# Mutating a minibinder against a Clostridiales histidine kinase

The target was a histidine kinase from a Clostridiales bacterium, possibly just one domain of it. Its binding site was mostly helical, with a hydrophobic patch bordered by acidic side chains.

Target sequence: MPEIALHLLDLVQNSIRAGAKTVRIVIDLSAQLLLTLTLMDDGCGMDEEMAALAHSPFGTSRTTRKVGLGIPLTRESALATGGSFSLTSEPGIGTTVTASFDTRHIDCPPLGKLEDTLVSLILANPDQPEFEISLSSKDANEVLDTRQIKQTLGTVPITTPDVALWLTACLRDMTENTLGGITS

Starting binder, 64 residues: DREELMRRLKELANATDPEEFQEILLELLSNYPGNKEAARRIRIIIKEHMARIREREEKRKASQ

Structure prediction before any mutation:
Amino acid sequence: MPEIALHLLDLVQNSIRAGAKTVRIVIDLSAQLLLTLTLMDDGCGMDEEMAALAHSPFGTSRTTRKVGLGIPLTRESALATGGSFSLTSEPGIGTTVTASFDTRHIDCPPLGKLEDTLVSLILANPDQPEFEISLSSKDANEVLDTRQIKQTLGTVPITTPDVALWLTACLRDMTENTLGGITS
Amino acid sequence: DREELMRRLKELANATDPEEFQEILLELLSNYPGNKEAARRIRIIIKEHMARIREREEKRKASQ
């Protein structure tokens, strides 16, 4: 069972392949320890037939897409915990994926190195998409927006080593403050 | 040292000129890489700085 951070990585790769200019990642931990991951993109979207295929094991076959789709694996992982999964998509508009994991369930995968995954996504995609990352729990809400960061850096690349170290520290702090109850 | 960090963070928070803000920001990132407290405070200051810039731009457009 892949870590939740790897499910997120797979889903964001779909958004990138869809040509998204903005990817919004929302991760919420409820008071009941239900972890909800929502990914929203403004990519090319999916028609009804493609969305139906994305839920099917056969519709996500490598023979129909060069790079693996994380949607059916994420759905199965979330459902195995008693959580939920939904996908909405409209051609020309974008895609929203929502998956929830009951973190108290014995089959719930570990969160993984979420901050490292998020930093890697940002640094591997310095020009597009922009990322808005929101982490929240009962008592905390933390947001990081690459557009705002780039505006304050001016011509200094977001990939600059000192910036990358700072981003890592930021996302680690955000994760601890919001999701610390379930981090390993 | 921590007193120096707090002083530089105060200077960053008070900078209203974009070039001054950028200069202090880059110095802080260079001098305190990976520092958890610095990272948190810089993030908050950037968010507040961008909010102030957005507010001034909206007021300027409204007066045109």

All structures and changes in binding described here were predicted, and none was measured.

The binder's second helix laid F21, Q22, L25, L26 and L29 across target residues from T152 to W166. Its third helix set A39, I42 and I46 around the target's W166, while K36, R40 and R43 met the acidic border. Below, residues numbered above 64 belong to the target, and all others to the binder. Each variant was made from the best design so far, called the current lead, and compared with it.

## L26F + I46Y + R54K

Predicted affinity was far lower than for the starting design. In the third helix, Y46 kept isoleucine's contacts with T152 and W166 and added hydrogen bonds to the backbone of Q148 and I149. F26 reached T160 as well as V156, while K54 lost a marginal contact with Q148. Elsewhere, the K36–E176 and R43–D173 salt bridges disappeared, suggesting that the larger rings gained local contacts by shifting the binder.

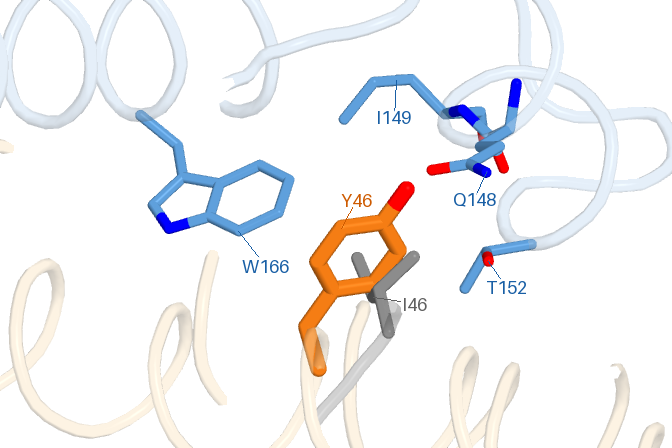
I46Y beside target Q148, I149, T152 and W166, with the old side chain gray, the new one orange and target residues blue. Here and below, any dashes link polar atoms that lie close in one sampled model; the text follows the consensus of the predictions, so the two can differ.

## Q22P + L25V + L26K

These second-helix mutations were predicted to diminish binding greatly, and no reliable bound arrangement emerged. Q22 had hydrogen-bonded to the backbone of L153, while the leucines had covered T152 and V156. Proline cannot donate that bond, valine has less reach, and lysine brings charge to a nonpolar contact, so any of them could have contributed.

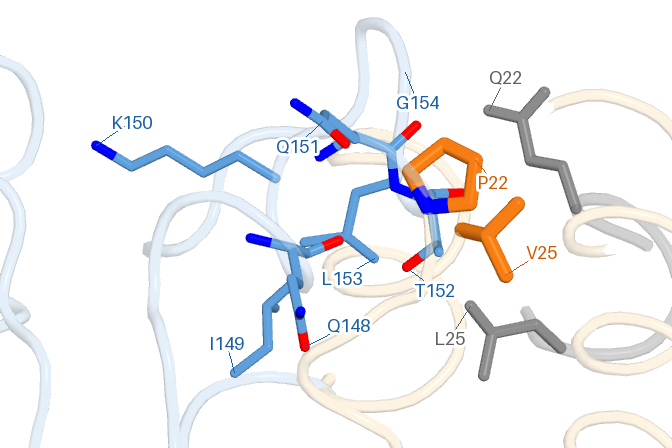
Q22P + L25V overlaid on the earlier pose, near target T152 and L153.

## L25R + P33G

This pair had much lower predicted affinity. L25 had rested on T152 and the loop residue P33 on L165, but the variant's placement was too uncertain to assign new contacts. Burying arginine's charge was one plausible cost.

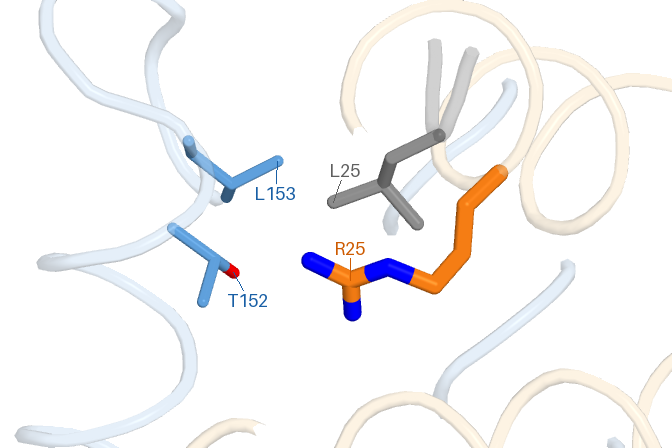
L25R superimposed on the earlier pose, beside target T152 and L153.

## L29Y + A39M

Predicted affinity fell sharply, and the binder could not be placed with confidence. L29 had packed against V163 and W166, while A39 lay against A169 with its backbone hydrogen-bonded to W166. Larger side chains may have crowded this close fit around the tryptophan.

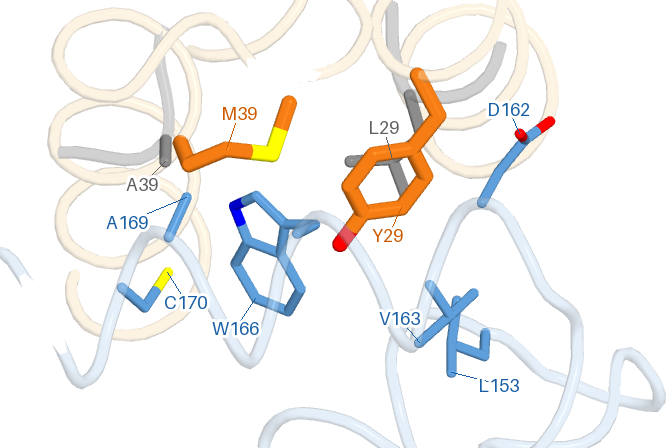
L29Y + A39M overlaid on the earlier pose, around target V163, W166 and A169.

## L29V + S30N + A39N

Binding was predicted to diminish substantially. V29 kept W166 but traded V163 for D162, which N30 also contacted. N39 hydrogen-bonded to W166 and lay against C170 instead of A169. Meanwhile, I46 lost W166, R40 stopped packing against D173, and the R43–D173 salt bridge broke. The altered fit around W166 may have displaced the third helix.

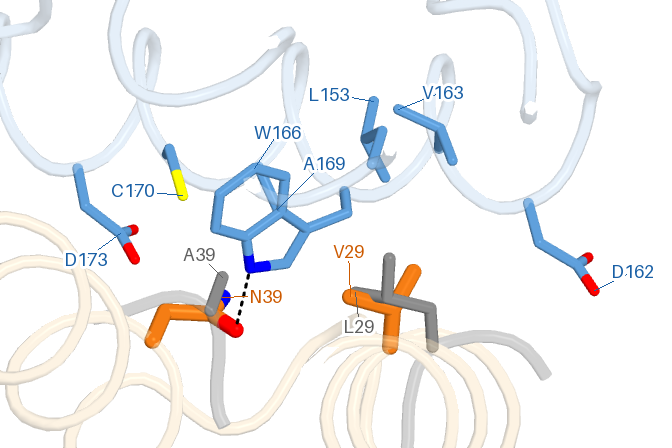
L29V + A39N among target D162, V163, W166, A169 and C170.

## L26I + R43M + R54N

Predicted affinity was lower for this variant. I26 preserved the V156 contact, and position 54 lost only a glancing one. In the third helix, M43 nestled against L144, I149, W166 and C170 but gave up arginine's salt bridges to E142 and D173. The added packing, and a new hydrogen bond from K47 to the V143 backbone, apparently did not compensate.

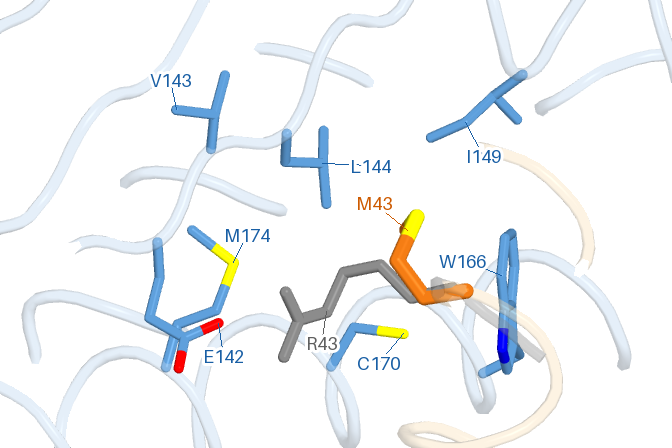
R43M near target E142, L144, I149, W166 and C170.

## F21L + L29M + R43K

Together, these mutations left predicted affinity far lower, with no dependable pose. All were chemically conservative, but they altered three contact points at once: F21 on T152, L29 on V163 and W166, and R43 at E142 and D173. Lysine keeps the charge but may bridge two acids less readily than arginine's broad guanidinium group.

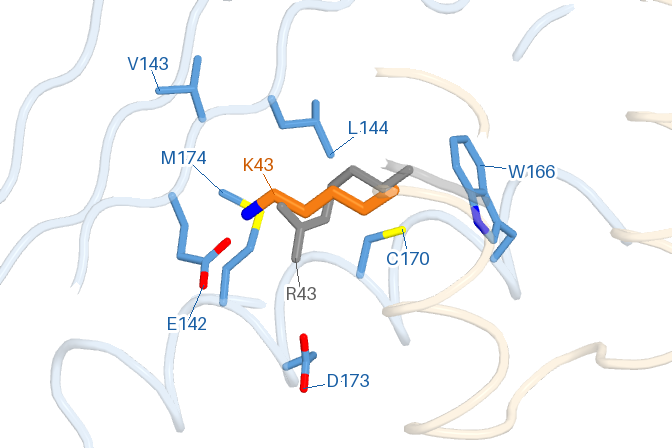
R43K superimposed on the earlier pose, near target E142, C170, D173 and M174.

## L29F + P33V

The pair was predicted to diminish binding. F29 retained V163 and W166 and added D162, while V33 stayed on L165. However, I46 lost T152, hinting that added bulk at one end of the interface disturbed the other.

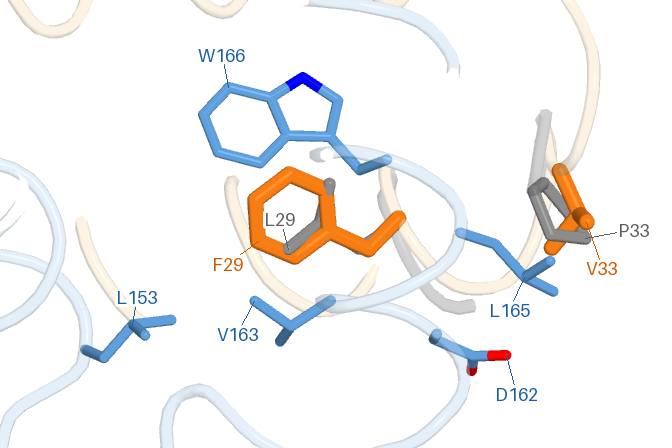
L29F + P33V beside target D162, V163, L165 and W166.

## Q22S + L25Y

A large drop in predicted affinity followed, and the bound geometry was uncertain. Serine may have been too short to reach the L153 backbone as glutamine had, and tyrosine may have fitted poorly into leucine's place against T152.

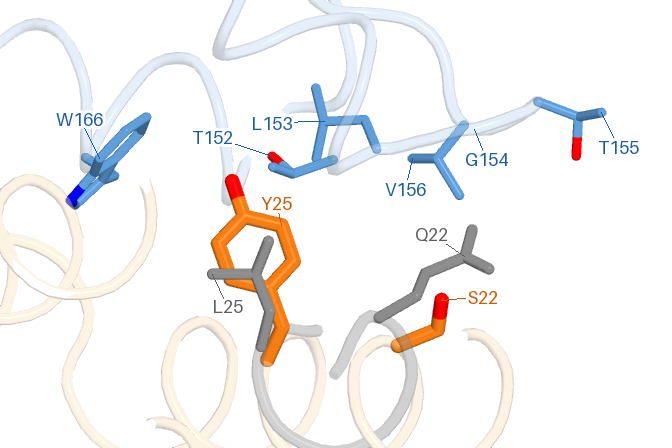
Q22S + L25Y overlaid on the earlier pose, near target T152 and L153.

## F21Y + A39R + R43E

Predicted affinity was again far lower, and no trustworthy pose was found. Y21 added a hydroxyl to the ring that had met T152, and R39 put a long side chain where alanine had fitted against A169. E43 reversed the charge facing E142 and D173, probably turning attraction into repulsion.

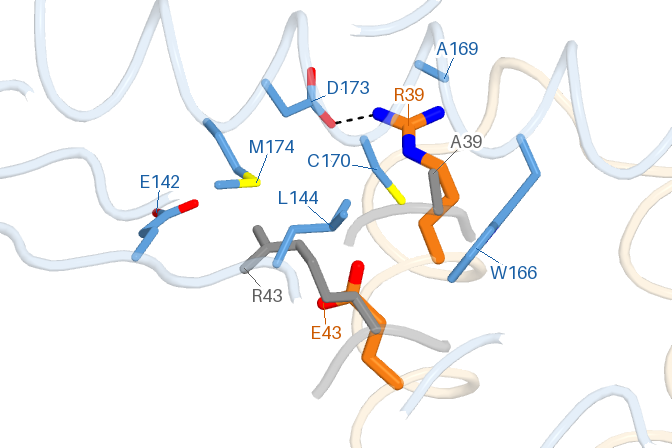
A39R + R43E with target E142, W166, A169 and D173.

## F21Y + R54Q

This variant had lower predicted affinity than the current lead, which was still the starting design. Y21 contacted T152 as phenylalanine had, and Q54 lost only a faint touch on Q148. The contacts did not explain the decline.

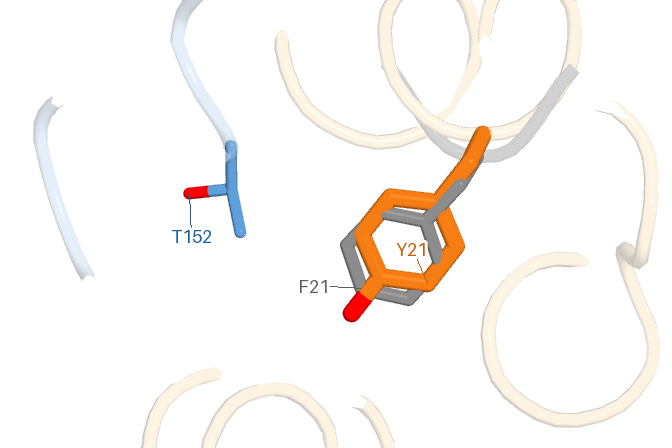
F21Y beside target T152.

## P33G + G34T

These loop mutations were predicted to boost binding, and the variant became the current lead. P33 had packed against L165, which G34 only grazed. Afterwards T34 made that contact, while G33 merely brushed L165, W166 and A169. Glycine's flexibility may have helped threonine settle there, although neither mutation was tested alone.

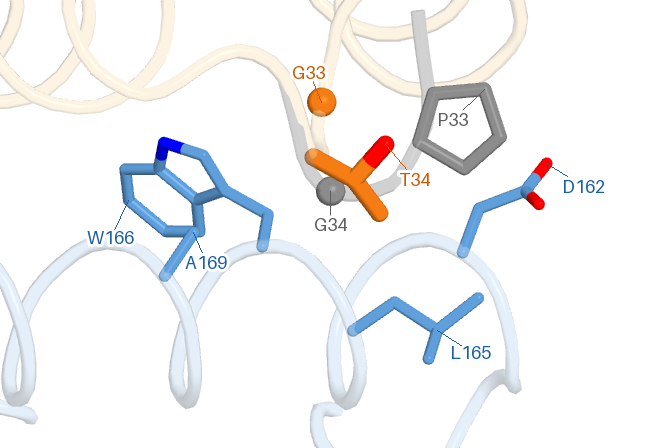
P33G + G34T near target L165, W166 and A169.

## D17E + K36R + I46V

Predicted affinity was essentially unchanged, so these mutations were not kept. In the current lead, the third helix's K36 touched D173 and formed a salt bridge with E176. R36 bridged both acids and hydrogen-bonded to N177. However, the shorter V46 gave up firm packing against Q148 and W166, and L25 lost T152. Loop position 17 made no steady contact either way. Gains and losses may have cancelled.

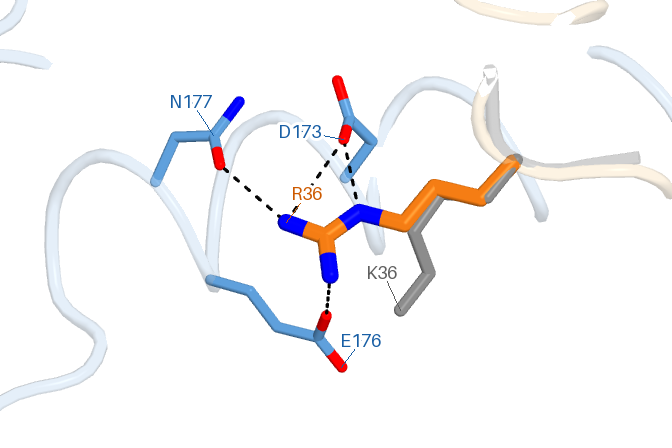
K36R beside target D173, E176 and N177.

## E23G + N35Q + K36R

Predicted affinity was higher, and all three mutations joined the current lead. R36 again added a salt bridge to D173 and a hydrogen bond to N177 while keeping E176, this time with I46 intact. Neither position 23 in the second helix nor loop position 35 made steady target contact before or after. Arginine was therefore the likeliest contributor, though no variant isolated it.

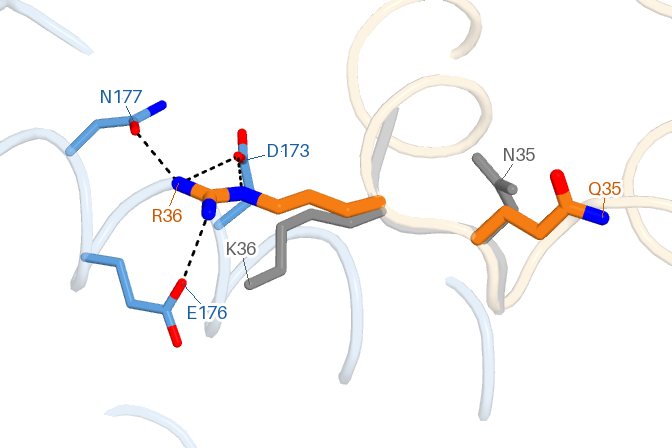
N35Q + K36R with target D173, E176 and N177.

## L25R + S30K + H49F

This combination was predicted to diminish binding severely, leaving the binder's position unresolved. S30 and H49 had only skimmed D162 and T152, respectively, whereas L25 had packed against T152. Both variants containing L25R fared badly, consistent with a poor site for a long, charged side chain.

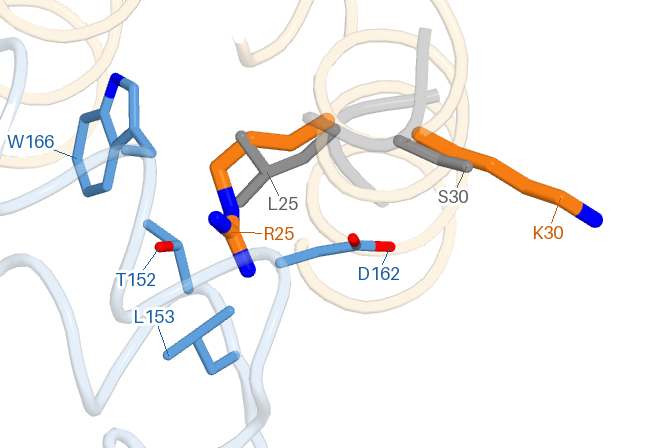
L25R + S30K overlaid on the earlier pose, near target T152, L153, D162 and W166.

## The final design

The best design carried E23G + P33G + G34T + N35Q + K36R. Its predicted affinity was far higher than the starting design's, and its interface was modelled with confidence.

Final sequence: DREELMRRLKELANATDPEEFQGILLELLSNYGTQREAARRIRIIIKEHMARIREREEKRKASQ

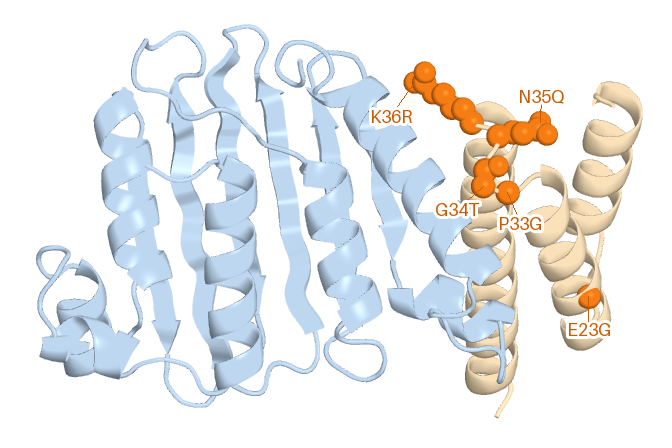
The final complex, with the target pale blue, the binder pale orange and side chains that differ from the start as orange spheres.

## What this target wants from a binder

The predictions favored a closely fitted nonpolar face: binder L29, A39, I42 and I46 around target W166, binder F21, L25 and M50 on target T152, and L26 on V156. Q22 supplied a hydrogen bond to the target's L153 backbone, and a glycine–threonine pair at 33 and 34 suited the loop beside L165. Along the acidic border, the favored design placed arginines at 36, 40 and 43, opposite target E142, D173 and E176.

The predictions disfavored variants that replaced L25 or L29, enlarged A39, put tyrosine at 21 or 46, or gave up Q22 or R43. Because mutations always came in groups, these preferences remained inferences. Overall, new contacts were favored when the existing packing and salt bridges survived alongside them.